# Pairing a minibinder with an EF-Tu C-terminal domain

How does a small protein hold a surface made of short strands and irregular loops? That was the problem at this site, on a gammaproteobacterial protein containing a translation elongation factor EF-Tu/EF1A C-terminal domain. Exposed backbone needed hydrogen-bond partners, while greasy side chains lay among charged ones.

The target: MYSFNDNLDVIDDKPIKIIAKVSLFKTEEGGRHTPVVGAVAFRPNHNFGSAENRNFYIGQINFEKDDLVKPGEERTVEIVFLNVRGLKELLRIGTEWRIQEGPTLIAIGEVLKVET

The starting binder, 90 residues long: GVVKMTVEEIVEKVKELDPELPEEVLEKFKKLVEEQEKKGYEIVAPINSYFNMTLGVYVIQVSLVKDDKEAFVDLAKKGDKYGFSVPIRN

The predicted pose of the binder on its target:
Amino acid sequence: MYSFNDNLDVIDDKPIKIIAKVSLFKTEEGGRHTPVVGAVAFRPNHNFGSAENRNFYIGQINFEKDDLVKPGEERTVEIVFLNVRGLKELLRIGTEWRIQEGPTLIAIGEVLKVET
Amino acid sequence: GVVKMTVEEIVEKVKELDPELPEEVLEKFKKLVEEQEKKGYEIVAPINSYFNMTLGVYVIQVSLVKDDKEAFVDLAKKGDKYGFSVPIRN
């Protein structure tokens, strides 16, 4: 974590929570080489809009603690975002977006429900 | 396909991505990458760059691998300030 002491553009202390279908790409499709371990906090980058967009949001994907989510598998899970300016407007039911770790596109998300 | 990179290729790309980067910041970033190499990690392509909307910072990220483990060395910029991170993923 960077040592900056800023909460820029967070407009509300209440986080945005959604229920989303998260579909991991297979390893041979260019996804992860290892499973996501549900017991470990998982905060990948979330990339909305065009594939060329390089403006990412951080959001925690809450897999079940006992879960081991293999490449190619799919789960319906809660995702928690800080309420950053502009993000709520992107989180509409049916919206699909890219989930990335570093340069790797690891999953596609689909918004199923917005809880705020 | 994993494409390996050298520290010199990293330095050249970072200078391209941020031509105004202070030399002392670049040297610290380089040292952090070299420290991961000393632990047995290998630098892999590509260098990633993006804006983190949540934190309001521009990020340059180097990826490294060792066996099944992935590591990253991040250089983050917010205005005139720079920060670093070395996250590890199993």
């Amino acid at each position: 974590m960077y040592s900056f002491n800023d909460n820029l553009d967070v407009i509300d202390d209440k986080p945005i929570k959604i229920i989303a279908k998260v579909s991991l790409f297979k390893t041979e499709e260019g996804g992860r080489h290892t499973p996501v371990v549900g017991a470990v906090a998982f905060r990948p980058n979330h990339n909305f809009g065009s594939a060329e967009n390089r403006n990412f949001y951080i959001g925690q994907i809450n897999f079940e603690k006992d879960d081991l989510v293999k490449p190619g598998e799919e789960r319906t899970v809660e995702i928690v975002f800080l309420n950053v300016r502009g993000l709520k407007e992107l989180l509409r039911i049916g919206t699909e977006w890219r989930i990335q770790e570093g340069p790797t596109l690891i999953a596609i998300g689909e918004v199923l429900k917005v809880e705020t | 396909g994993v494409v390996k990179m050298t520290v010199e290729e990293i330095v050249e790309k970072v200078k391209e991505l941020d031509p105004e980067l202070p030399e002392e910041v670049l040297e610290k970033f380089k040292k952090l990458v070299e420290e991961q190499e000393k632990k047995g990690y290998e630098i892999v392509a590509p260098i990633n760059s993006y804006f983190n909307m949540t934190l309001g910072v521009y990020v340059i990220q180097v990826s490294l691998v060792k066996d099944d483990k992935e590591a990253f060395v991040d250089l983050a910029k917010k205005g005139d300030k720079y920060g670093f991170s070395v996250p590890i993923r199993n």

All structures and binding effects here were computed, and none was tested by experiment.

At the outset, the binder's first strand paired with target Arg54 and Phe56, and the following turn covered target Ile58. Its sheet met the target's N-terminal tail, while binder Arg89 reached target Glu101. A script chose the substitutions, always building on the best design so far.

## The face of the sheet

The predicted outcome of Q36Y+K78R was an improvement. Binder Lys78 had formed a salt bridge with target Asp6, whereas Arg78 lay against target Phe4, perhaps because its flat guanidinium group suits an aromatic ring. Binder position 36, in a helix, made no lasting contact either way. The credit could not be divided, and both substitutions were carried forward.

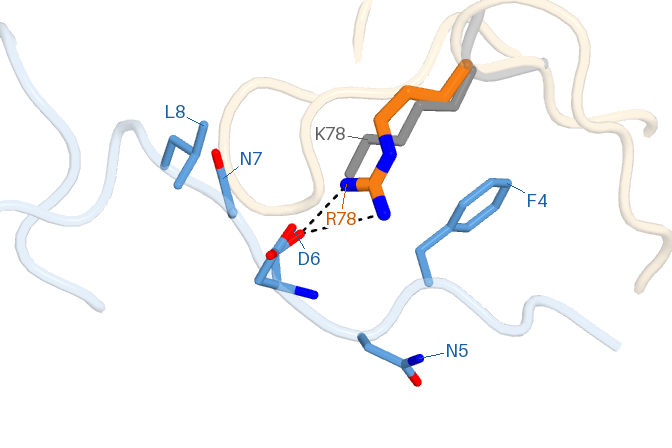
K78R near target Phe4 and Asp6, with the old side chain gray, the new one orange and target residues blue. Dashes in these pictures mark polar contacts in a single prediction; some don't hold up in repeat predictions, and the text doesn't count them.

Swapping in V59M+F72V gave a weaker predicted binder. Binder Phe72 had rested on target Gly102, a contact the shorter valine lost, while position 59 stayed unengaged. The binder's Arg89 salt bridge and Pro46 contact also disappeared, so the ring may have supported that whole corner.

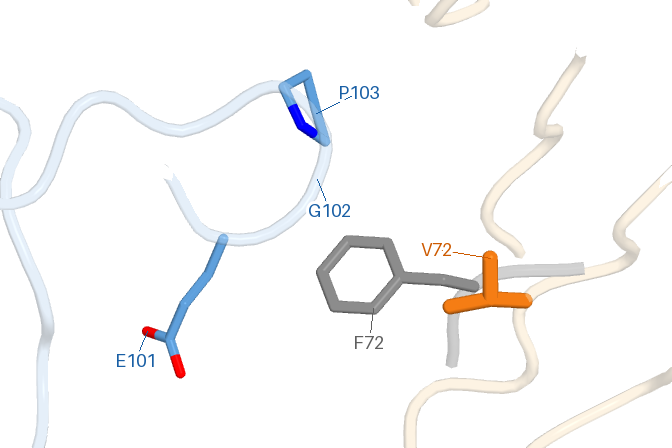
F72V beside target Glu101, Gly102 and Pro103.

## The edge strand and its turn

With F51Y+L55P, predicted binding went down sharply. The mutant could not be placed reliably on the target. Binder Phe51 had paired its backbone with target Arg54 and Phe56, and binder Leu55 had covered target Ile58. Tyrosine can keep such pairing, but proline restricts the backbone and might have distorted the turn.

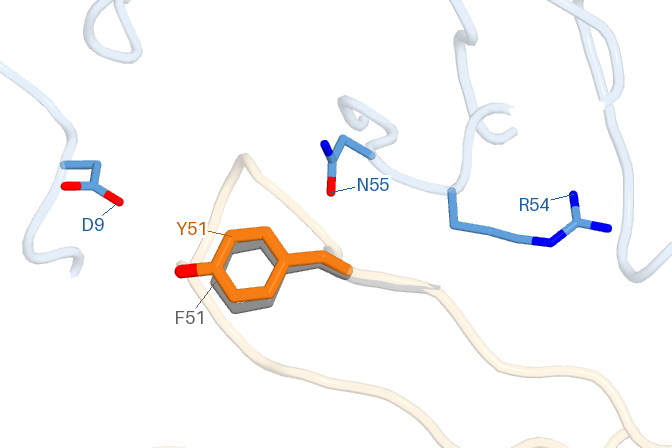
F51Y near target Arg54 and Asn55.

My reading of the models was that N48H+M53I+D74S weakened binding. Binder His48 touched target Gly102 and Pro103 but lacked Asn48's hydrogen bond to target Arg54. Binder Ile53 kept methionine's contacts along target Asn55 to Tyr57, yet lost a backbone bond to target Asn7. Position 74 was disengaged before and after. Either missing bond could have mattered.

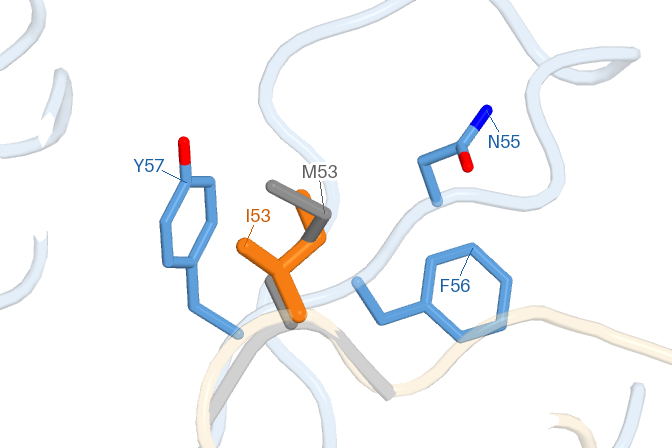
M53I against target Asn55, Phe56 and Tyr57.

Once F51L+Q61N+F84M was made, binding was expected to be poorer. Binder Leu51 preserved the strand pairing, and Asn61, like the glutamine, only brushed target Gly102 and Pro103. Met84 gave up a faint contact with the target's tail, and binder Pro46 left target Pro103. Since other contacts were gained, the cause remained unclear.

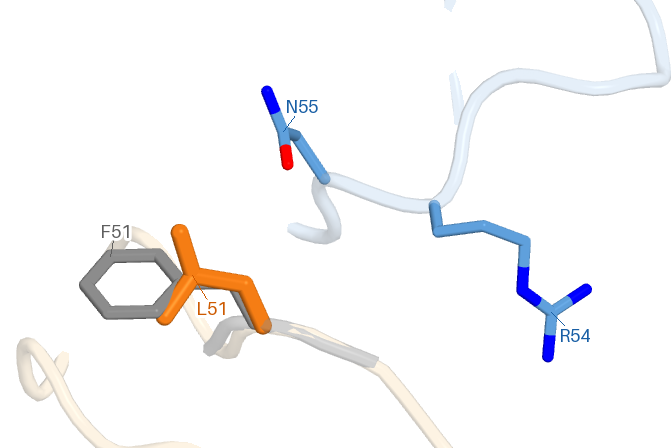
F51L beside target Arg54 and Asn55.

Through L55K+Q61K+R89G, the binder's predicted affinity fell steeply. No dependable complex emerged. Lysines replaced the leucine covering target Ile58 and the glutamine near target Gly102, while glycine removed the salt bridge to target Glu101. A charge beside a greasy patch and a lost ion pair were both plausible causes.

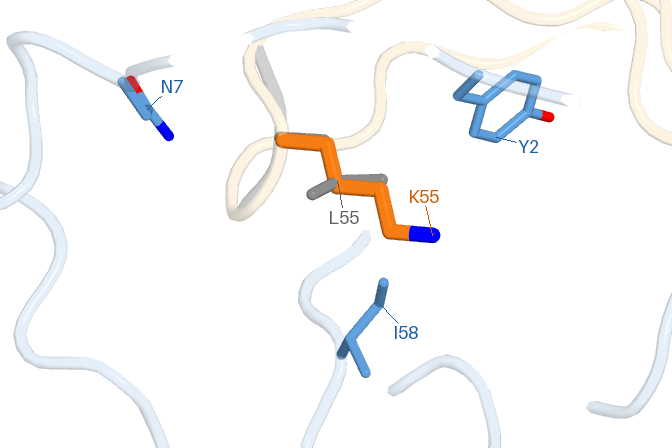
L55K, overlaid on the earlier design's pose, near target Tyr2, Asn7 and Ile58.

## The loops flanking the edge strand

The computed outcome of P46W+R89K was a large loss. Again the binder's position was uncertain. Its compact Pro46 had sat against target Pro103, where tryptophan may have been too bulky. Lysine kept Arg89's charge but lacked the broad guanidinium group that had met target Glu101.

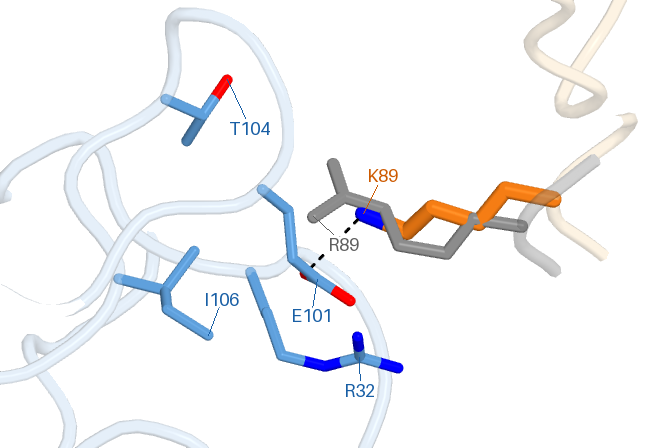
R89K near target Arg32 and Glu101.

Swapping in Y50Q+R89Y left a far weaker predicted binder. The models found no convincing arrangement. Binder Tyr50 had leaned on target Phe56, so glutamine took away an aromatic partner, just as tyrosine at 89 took away the charge facing target Glu101.

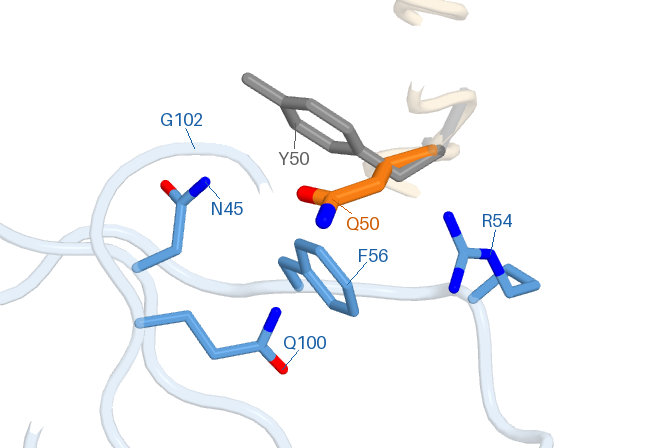
Y50Q, overlaid on the earlier design's pose, near target Asn45, Arg54 and Phe56.

With L55N+S85A, modelled binding dropped a long way. Binder Asn55 only grazed target Ile58, and binder Asn48 and Ser49 lost their hydrogen bonds to target Arg54. The previously unengaged position 85 now touched target Met1 and Tyr2, without making up the difference. I suspected the polar asparagine was a poor cover for isoleucine.

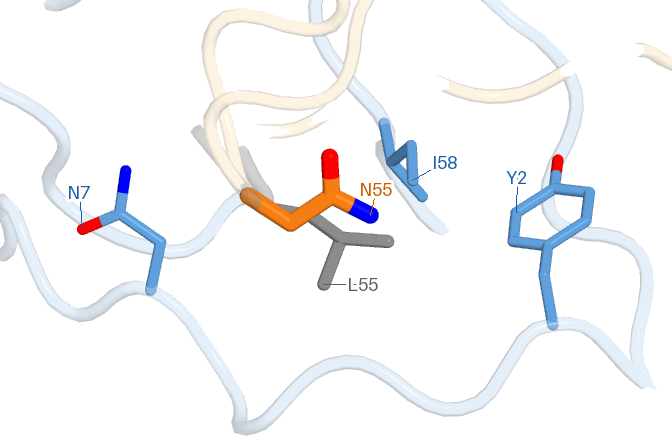
L55N near target Tyr2, Asn7 and Ile58.

## Around the target's tail and Ile58

The models suggested that A76K+G83R+R89Y weakened binding. Binder Lys76 loosened alanine's contact with target Phe4, although Arg83 reached that ring more fully than glycine had. Binder Tyr89 lost arginine's contacts with target Arg32 and Glu101. This milder decline hinted that R89Y alone had not caused the collapse of Y50Q+R89Y.

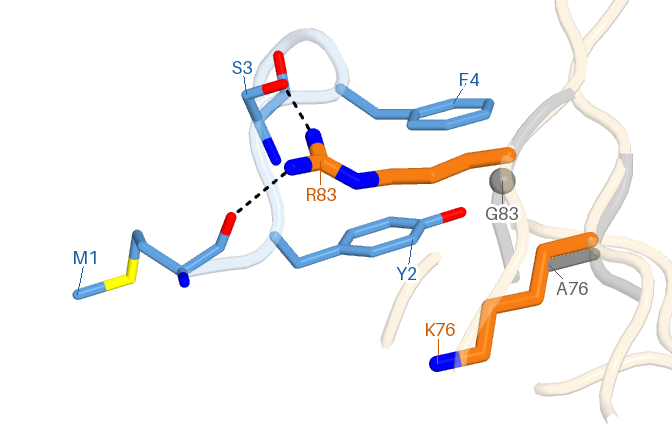
G83R and A76K beside target Met1 through Phe4.

With S85A+P87I in place, binding was likely to be comparable. Binder Ala85 gained contact with target Tyr2, while position 87 remained unengaged. The pair was not kept, but its apparent harmlessness pointed to L55N as the trouble in L55N+S85A.

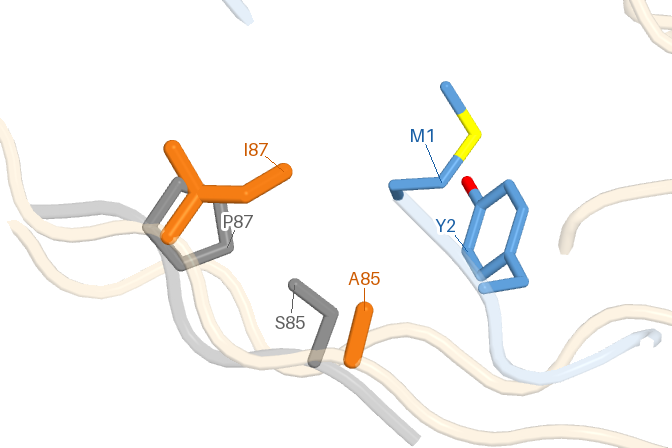
S85A and P87I near target Met1 and Tyr2.

Modified through T54F+A76I, the binder fell greatly in predicted affinity. Its placement became unreliable. Binder Thr54 had hydrogen-bonded to target Asn7 and the backbone of Ile58 while nestling against Ile58 and Leu82. Phenylalanine offered bulk without a hydroxyl, and isoleucine may have crowded target Phe4 where binder Ala76 had fitted.

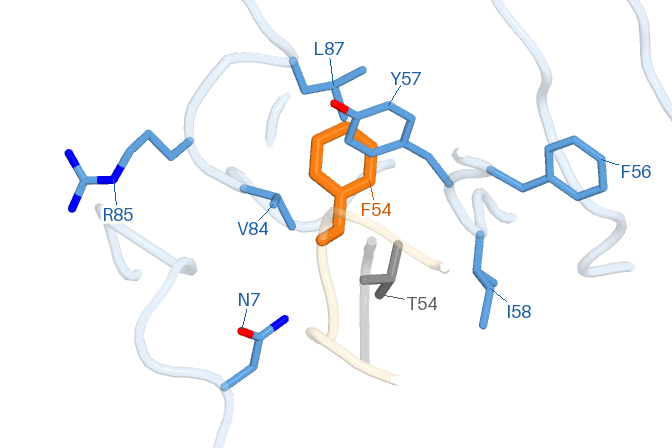
T54F, overlaid on the earlier design's pose, near target Asn7, Phe56 and Ile58.

## The strand pairing and the rim

The predicted outcome of V2Y+S49D+F51Y was a gain. The binder's new Tyr2 brushed target His33, where valine had made no lasting contact. Binder Asp49 kept serine's backbone bond to target Arg54 and brought a complementary charge, though no salt bridge appeared. Binder Tyr51 preserved the pairing and added contact with target Asn55, which cast suspicion on the proline in F51Y+L55P. All three substitutions were carried forward.

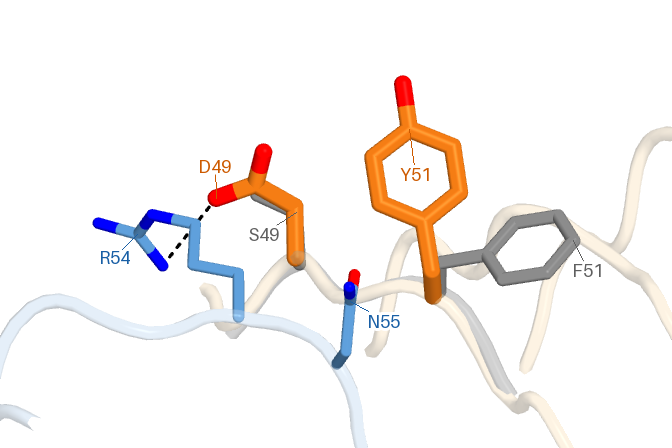
F51Y and S49D beside target Arg54 and Asn55.

Swapping in I47V+Y58T produced a stronger predicted binder. Neither binder position engaged the target before or after, although binder Tyr50 gained a hydrogen bond to target Asn45. That bond had also appeared in weaker mutants, so the contacts did not explain the gain. Both substitutions stayed.

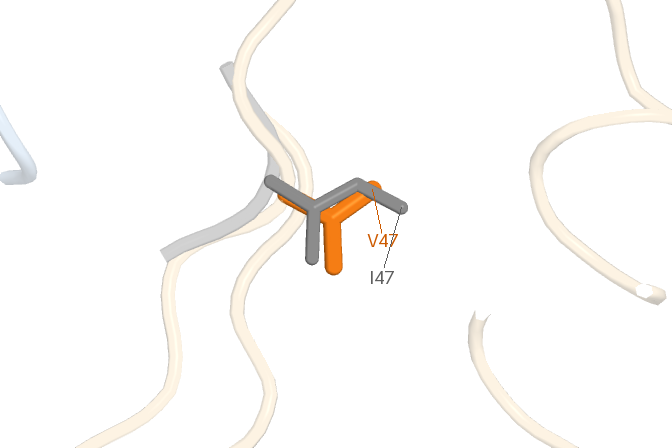
I47V, with no target residue close enough to be drawn.

With G1S+E70T, computed binding went up. Binder position 1 remained unengaged, and Thr70 gave up glutamate's slight contact with target Thr104. Nearby, binder Asp68 settled against target Thr34, so the benefit may have been indirect. This mutant became the best design so far.

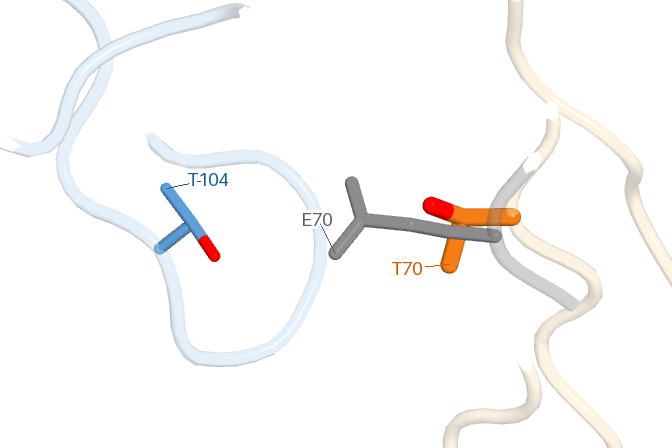
E70T near target Thr104.

My expectation from the models was that P19K+S85G greatly weakened binding. Binder position 19 made no lasting contact either way, and Gly85, like serine, only skimmed the target's tail. Target Tyr2 gained neighbors, but binder Met53 and Thr54 lost their backbone bonds to target Asn7, and binder Asp68 left target Thr34. Removing a proline and adding a glycine may both have loosened the binder.

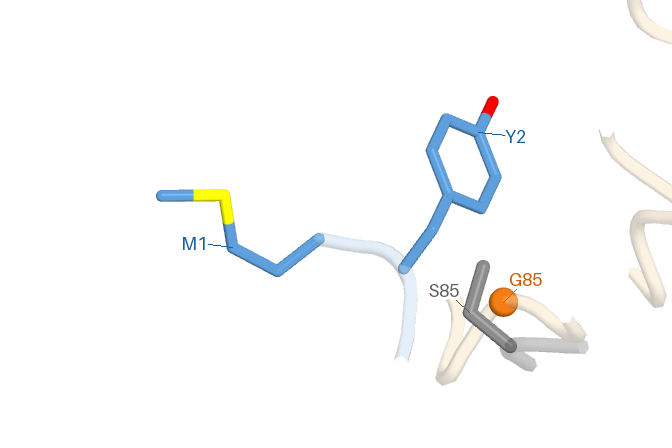
S85G near target Met1 and Tyr2.

## The whole interface

The best design overall combined Q36Y+K78R, V2Y+S49D+F51Y, I47V+Y58T and G1S+E70T. It was predicted to bind far better than the starting design, with a confidently modelled interface.

Its sequence: SYVKMTVEEIVEKVKELDPELPEEVLEKFKKLVEEYEKKGYEIVAPVNDYYNMTLGVTVIQVSLVKDDKTAFVDLAKRGDKYGFSVPIRN

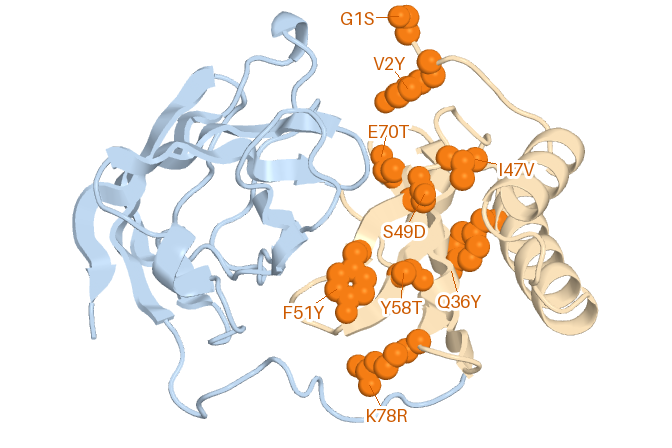
The final complex, with the target pale blue, the binder pale orange and side chains that differ from the start as orange spheres.

So what did this target want? No substitution was tested alone, but the predictions favored a binder strand paired with target Arg54 and Phe56, with Asn48 hydrogen-bonding to that arginine and aromatic rings at binder positions 50 and 51. In the turn, they favored the binder's flexible Met53, small hydroxyl-bearing Thr54 and hydrophobic Leu55, together covering target Asn55 through Ile58.

On one flank, they favored compact Pro46, aromatic Phe72 and positively charged Arg89 on the binder, facing target Glu101 through Pro103. On the other, they favored the binder's small Ala76 and long Arg78 against target Phe4.

The changes to avoid, judging from the mutants that carried them, were proline or polar residues at binder position 55, bulk at 46, 54 or 76, loss of the rings at 50 or 72, replacement of Arg89, and possibly glycine at 85. Predicted gains came where the central contacts were preserved and the residues around them were adjusted.